Interviewer: The target is a putative transposon-related DNA-binding protein from unclassified Caudoviricetes.

Target sequence: MDIMLKRMLSLIPKKENGKYVHGAKKEFCEAIGAPTNIVSEWEGGKTKSYRNYLYVVSAKYNVSVEWLKGETDEKGIKKGPIPEDEADNMMNPDYLKLNAANRAAIDAAIAAFLASQKSED

Starting minibinder: NDDDDDEEEEKTLELINELADSLLSMMREARAAGGGDEALKNLVKSILRILYRSLSGKPRTNISAIAQVIFREQ

The two are predicted to dock like this:
Amino acid sequence: MDIMLKRMLSLIPKKENGKYVHGAKKEFCEAIGAPTNIVSEWEGGKTKSYRNYLYVVSAKYNVSVEWLKGETDEKGIKKGPIPEDEADNMMNPDYLKLNAANRAAIDAAIAAFLASQKSED
Amino acid sequence: NDDDDDEEEEKTLELINELADSLLSMMREARAAGGGDEALKNLVKSILRILYRSLSGKPRTNISAIAQVIFREQ
Repeated sequence: MDIMLKRMLSLIPKKENGKYVHGAKKEFCEAIGAPTNIVSEWEGGKTKSYRNYLYVVSAKYNVSVEWLKGETDEKGIKKGPIPEDEADNMMNPDYLKLNAANRAAIDAAIAAFLASQKSED
Repeated sequence: NDDDDDEEEEKTLELINELADSLLSMMREARAAGGGDEALKNLVKSILRILYRSLSGKPRTNISAIAQVIFREQ
């Protein structure tokens, strides 16, 4: 089992016999916005889609991305999670306050990303 | 709707994760160099803001989580 998946699944409460606590997989899936059967599919090797939840799991469970990737043994960070309304406020548009160079660089990066997304349609 | 739509969402999420890894790496390198990272920080915030407004569903949720991860270590 991949180290990232192993560490993600270690966040799900388990009984002493190693089985998941009743309802814990469902709660984990709901917390990260994943389908409720996805943990079983990951464990069966059906998909590697757990990689797409790296940042959501890191944010929701306050564990470092490096730990999830297997790059460090240090699991957590000192600070607690940022409330979602504060994160959404950080996403509010104050775009007009950027200087012209930063705006141009951002526009170019977004255009490249969206072009890559469209070509895969 | 159909399987092609689900596959495109997964590809979008993969691209978002690749972008996030790059942004996080740049932020950490700037902090490790001991230089001012304010311009880079503002650029990263602006990129995430534009993506958040342009995307919806799971991609948008991932952008919010990426912002939380990058900036919780301030």

All structures and binding outcomes here are computed predictions, not laboratory measurements.

The first variant makes three binder changes: E14A, A20G and Q68I. In helix 1, E14 grazes target N52 and A20 rests on target Y55; in helix 3, Q68 contacts target A59 and A87. Gain, loss, or wash?

Designer: A predicted gain, making this the current lead. The binder shifts, G20's backbone hydrogen-bonds to target Y55, I68 sits against target A59, and A14 still grazes target N52. Binder L19 also reaches target F113. Glycine may allow a closer approach, but no single change can take the credit.

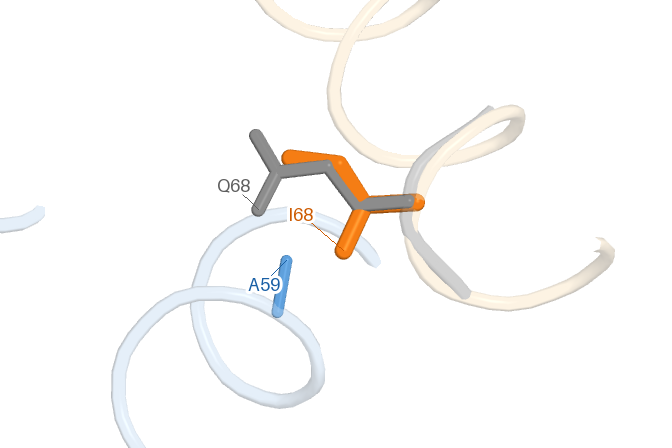
Q68I near target A59, with the old binder overlaid on the new pose, the old side chain gray, the new one orange and target residues blue. Each close-up shows one of several predicted models, with close polar atoms joined by dashes; only those that persist from model to model count as bonds in the text.

Interviewer: Do T12I, I16L and N62Q leave binding unchanged? T12 skims target F113 and S116, I16 leans on that same F113, and N62 hydrogen-bonds to target N52's backbone.

Designer: Yes, predicted binding is about the same, so the lead stays. The pose moves, I12 and L16 lack steady contacts, and Q62 only brushes target N52 and V56. The old contacts seem dispensable.

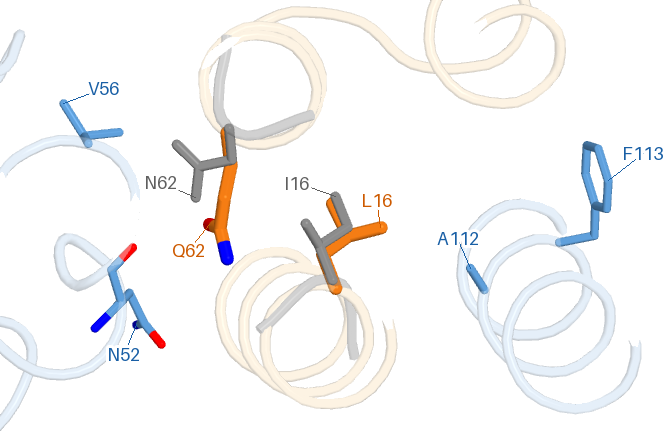
N62Q and I16L with target N52, V56, A112 and F113.

Interviewer: L13, in helix 1, lies against target N52. Does L13F improve binding?

Designer: No, modelled binding stays similar, and we keep leucine. The pose shifts, but phenylalanine meets the same residue, so the larger ring apparently adds little.

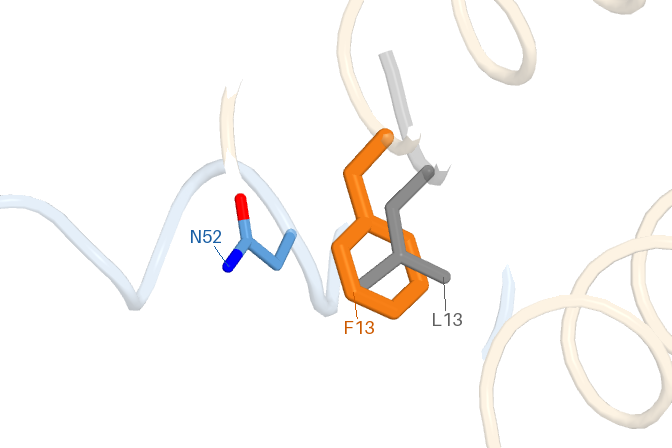
L13F beside target N52.

Interviewer: Further along, L19 contacts target A109 and F113. Does the L19K variant hold on more tightly?

Designer: Seemingly not; its predicted grip loosens. The binder moves and K19 finds no steady partner. A charged side chain probably suits that nonpolar patch poorly.

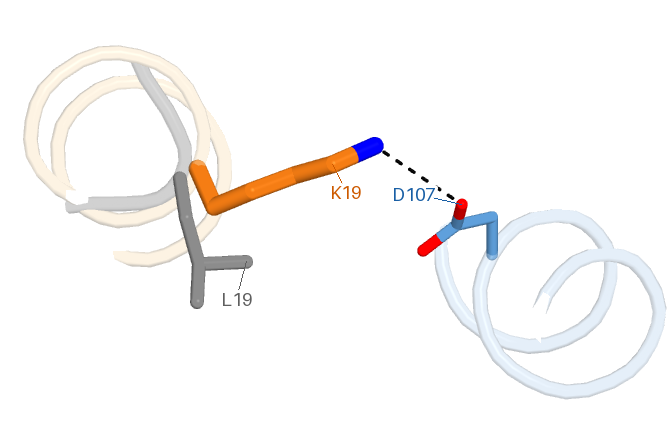
L19K and target D107, with the old binder overlaid on the new pose.

Interviewer: R28, also in helix 1, forms a salt bridge with target E66. Is R28I a gain, a loss, or a wash?

Designer: A large predicted loss, with no reliable placement of the binder. Isoleucine cannot pair with a carboxylate, which suggests the salt bridge is an anchor.

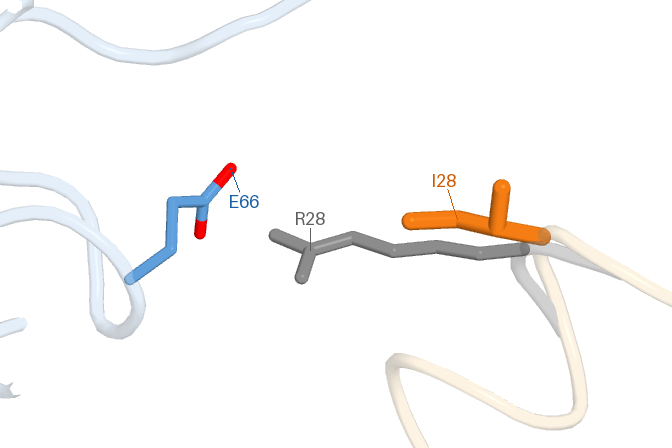
R28I near target E66, with the variant overlaid on the earlier pose.

Interviewer: A65, in helix 3, nestles against target Y55 and V56. Does A65I leave binding unchanged?

Designer: No, computed binding drops sharply, and the binding arrangement becomes uncertain. There is probably room for a methyl group here, but not for a branched side chain.

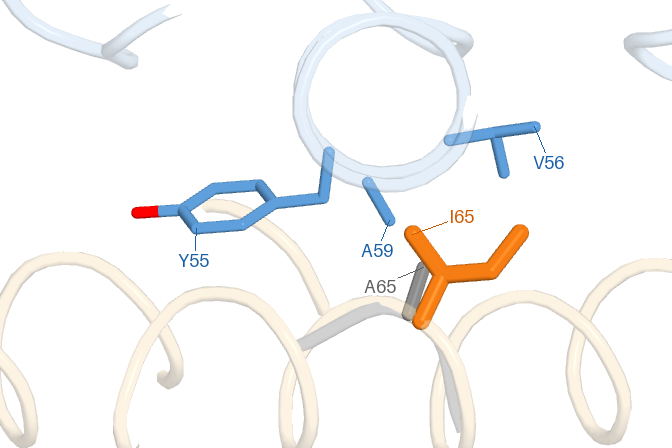
A65I near target Y55, V56 and A59, with the variant overlaid on the earlier pose.

Interviewer: Do G34K, I66F and E73I improve binding? Loop residue G34 has no steady contact, I66 in helix 3 touches target Y55, and loop residue E73 sits near the like-charged target E66.

Designer: No, predicted binding is far worse, with no dependable pose. Removing a repulsion ought to help, while phenylalanine might crowd target Y55, but these effects cannot be separated.

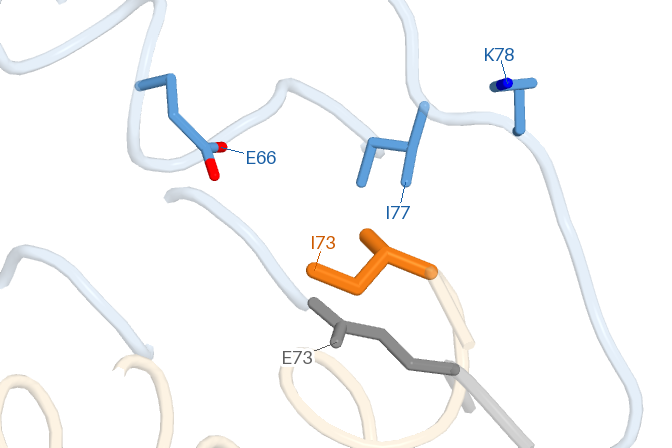
E73I with target E66, I77 and K78.

Interviewer: S64, in helix 3, has no steady partner on the target. Does the S64K variant hold on more tightly?

Designer: In the prediction, yes, and it becomes the current lead. The pose adjusts, and K64 forms salt bridges with target E84 and D88 while lying along target A87 and M91. Lysine seems to fit twice over, with a positive tip for the acids and a hydrocarbon stem for their nonpolar neighbors. Binder R49 and A67 also gain contact with target M91.

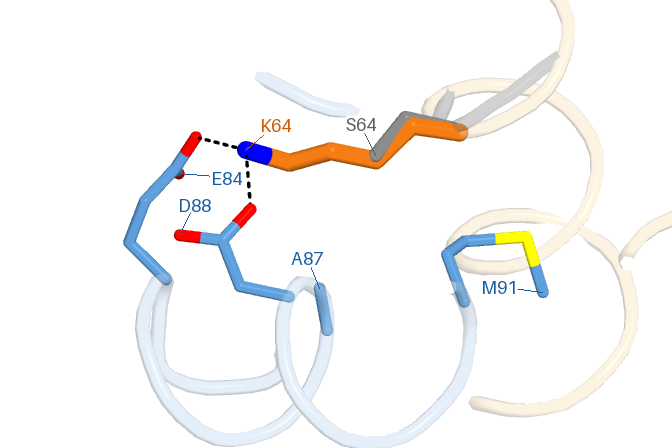
S64K among target E84, A87, D88 and M91, with the old binder overlaid on the new pose.

Interviewer: Binder N62 still hydrogen-bonds to target N52's backbone. Quick check on N62Y: gain, loss, or wash?

Designer: A large computed loss. Tyrosine keeps that bond and adds packing against target N52, Y53 and V56, so its own contacts don't explain the result. Elsewhere, binder E73 approaches the like-charged target E66 and binder V69 loses target V65, which may contribute.

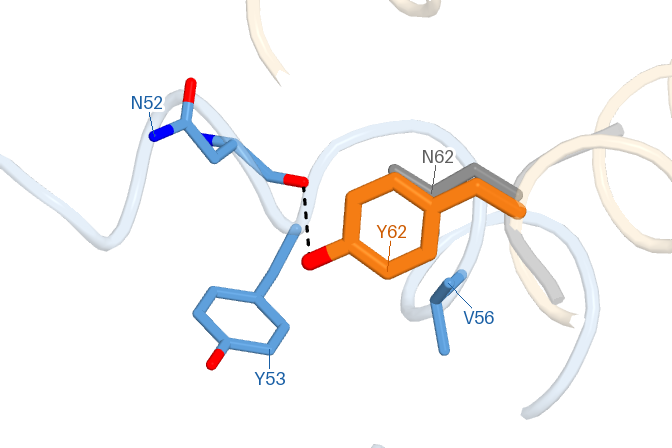
N62Y with target N52, Y53 and V56.

Interviewer: I47, in helix 2, touches target F113. Does I47V leave binding unchanged?

Designer: Yes, essentially unchanged in the model, so it isn't carried forward. The shorter valine loses that contact, while binder R53 gains a hydrogen bond to target N92. This contact with target F113 looks expendable.

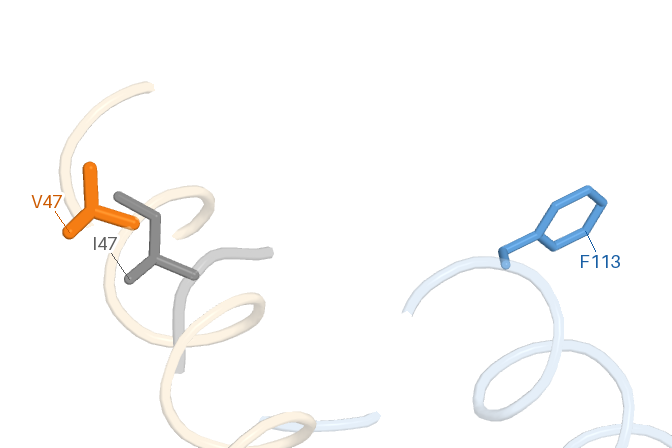
I47V near target F113.

Interviewer: G20's backbone hydrogen-bonds to target Y55. Does G20Y make the binder bind better?

Designer: No, it is predicted to bind worse. Y20 contacts target Y55 and V65 and hydrogen-bonds to target E66, but the binder shifts. Its N17 loses a hydrogen bond to target R51, and its D21 backbone loses one to target Y55. The bulk probably displaces helix 1.

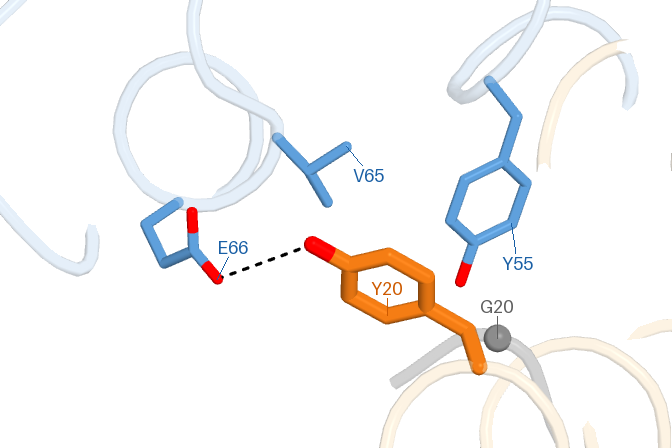
G20Y with target Y55, V65 and E66.

Interviewer: Does a variant with G20V, R53Q and A67L hold on more tightly? G20 has that same backbone bond, R53 in helix 2 touches target I110, and A67 in helix 3 touches target M91.

Designer: Seemingly not; its modelled grip loosens greatly. V20 rests on target Y55 and L67 on target M91, but Q53 has no steady partner. Binder D21 again loses its backbone bond, consistent with crowding at position 20, though any of the changes could be responsible.

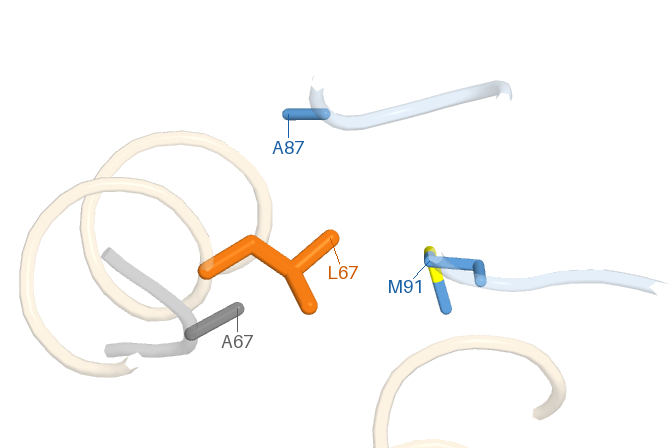
A67L near target A87 and M91, with the old binder overlaid on the new pose.

Interviewer: Now N17D, L48Y and A67F. N17 hydrogen-bonds to target R51's backbone, while L48 and A67 both touch target M91. Gain, loss, or wash?

Designer: A large predicted loss. The binder repositions, D17 merely skims target R51, N52 and Y55, and neither new ring makes steady contact. Binder R49 also lets go of target M90 and M91. The rings may be too large there, although the new charge could matter too.

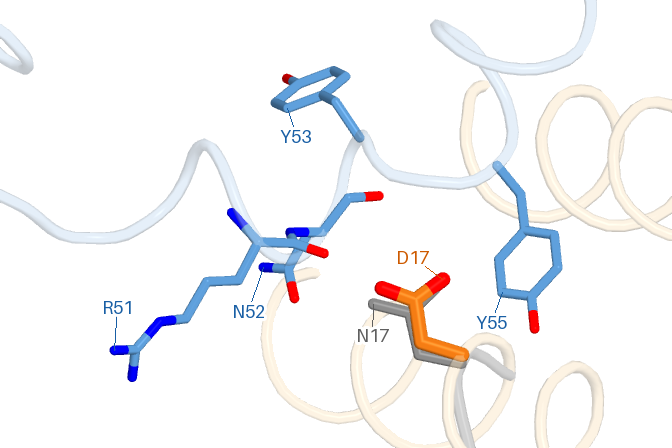
N17D near target R51, N52, Y53 and Y55, with the old binder overlaid on the new pose.

Interviewer: Does N17V alone leave binding unchanged? It replaces that same helix 1 asparagine bonded to target R51's backbone.

Designer: No, predicted binding goes up, and this becomes the current lead. V17 settles against target N52 and Y55, and binder E73 reaches target I77. Compact nonpolar packing beside the tyrosine seems to outweigh the hydrogen bonds lost here and at binder N62.

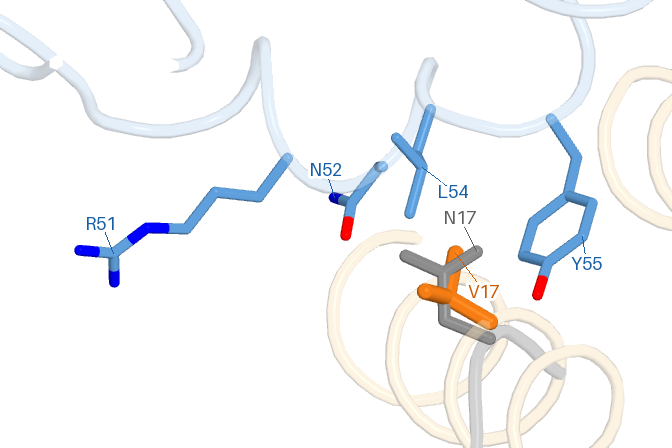
N17V with target R51, N52, L54 and Y55.

Interviewer: Do R28Y, N62Q and I66M improve binding? R28 pairs with target E66, N62 now just brushes target N52 and V56, and I66 rests on target Y55.

Designer: No, computed binding is far worse. Y28 touches and hydrogen-bonds to target E66, Q62 bonds to target N52's backbone, and M66 still meets target Y55. The missing salt bridge is a plausible cause given R28I, but this variant doesn't isolate it.

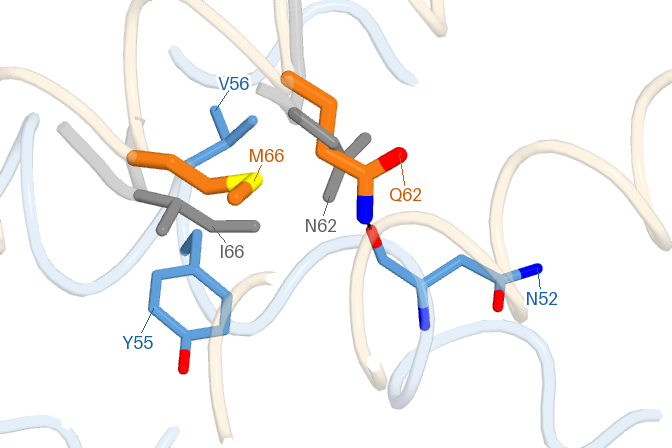
N62Q and I66M with target N52, Y55 and V56.

Interviewer: Take V17Q, R53K and E73Q. V17 contacts target N52 and Y55, and E73 touches target I77. R53 now rests on and hydrogen-bonds to target Y95, and pairs with target D107. Does this variant hold on more tightly?

Designer: Seemingly not; its predicted grip is much looser. Q17 lies against target L54 and Y55, Q73 hardly reaches target K79, and K53 has no steady contact despite keeping the charge. Arginine's reach may matter, but so may the other changes.

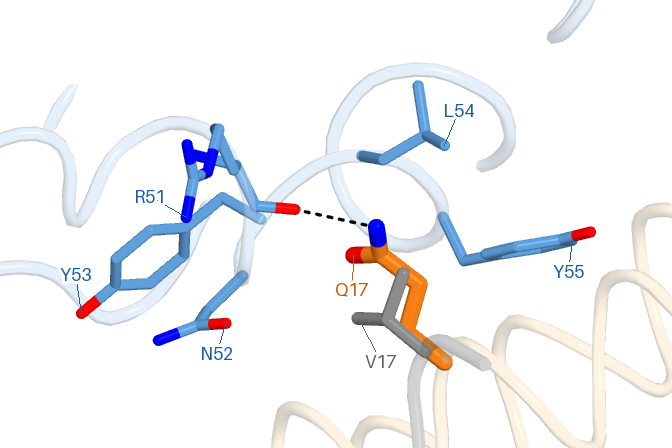
V17Q with target R51, N52, Y53, L54 and Y55.

Interviewer: I63, in helix 3, only grazes target M91. Is I63Y a gain, a loss, or a wash?

Designer: A predicted wash, so the lead stands. Tyrosine likewise grazes target M91, while binder L48 loses contact with it. Position 63 probably lies too near the interface's edge to contribute much.

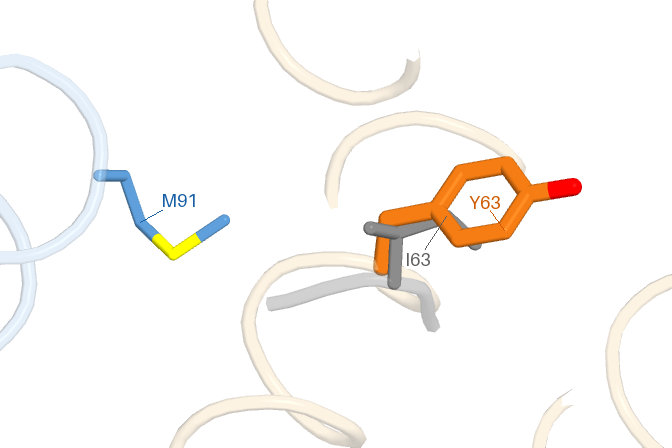
I63Y near target M91.

Interviewer: Which design comes out best overall?

Designer: The one carrying E14A, N17V, A20G, S64K and Q68I. It is predicted to bind far better than the start, with a confidently modelled interface.

Final sequence: NDDDDDEEEEKTLALIVELGDSLLSMMREARAAGGGDEALKNLVKSILRILYRSLSGKPRTNIKAIAIVIFREQ

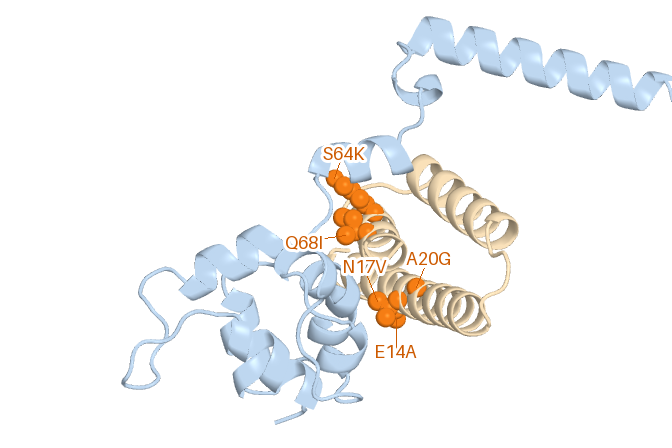
The whole final complex, with the target pale blue, the binder pale orange and side chains that differ from the start as orange spheres.

Interviewer: What does this target want from a binder?

Designer: The predictions favor a close fit around target Y55. On the binder, that means compact, nonpolar valine at 17, very small residues at 20 and 65, hydrogen bonding from D21, and aliphatic side chains at 66, 68 and 69 covering that tyrosine and nearby target A59.

Around this core, they favor complementary charges: binder R28 with target E66, and binder K64 with target E84 and D88. The final model also pairs binder D21 with target K69 and binder R53 with target D107. Binder R49 and R72 hydrogen-bond to the target's backbone, though no variant tests them.

They argue against removing the positive charge at binder position 28, putting lysine at 19, enlarging 20 or 65, or placing tyrosine at 62. Larger rings at 13 and 63 bring no expected benefit, and extra contacts alone don't ensure better predicted binding.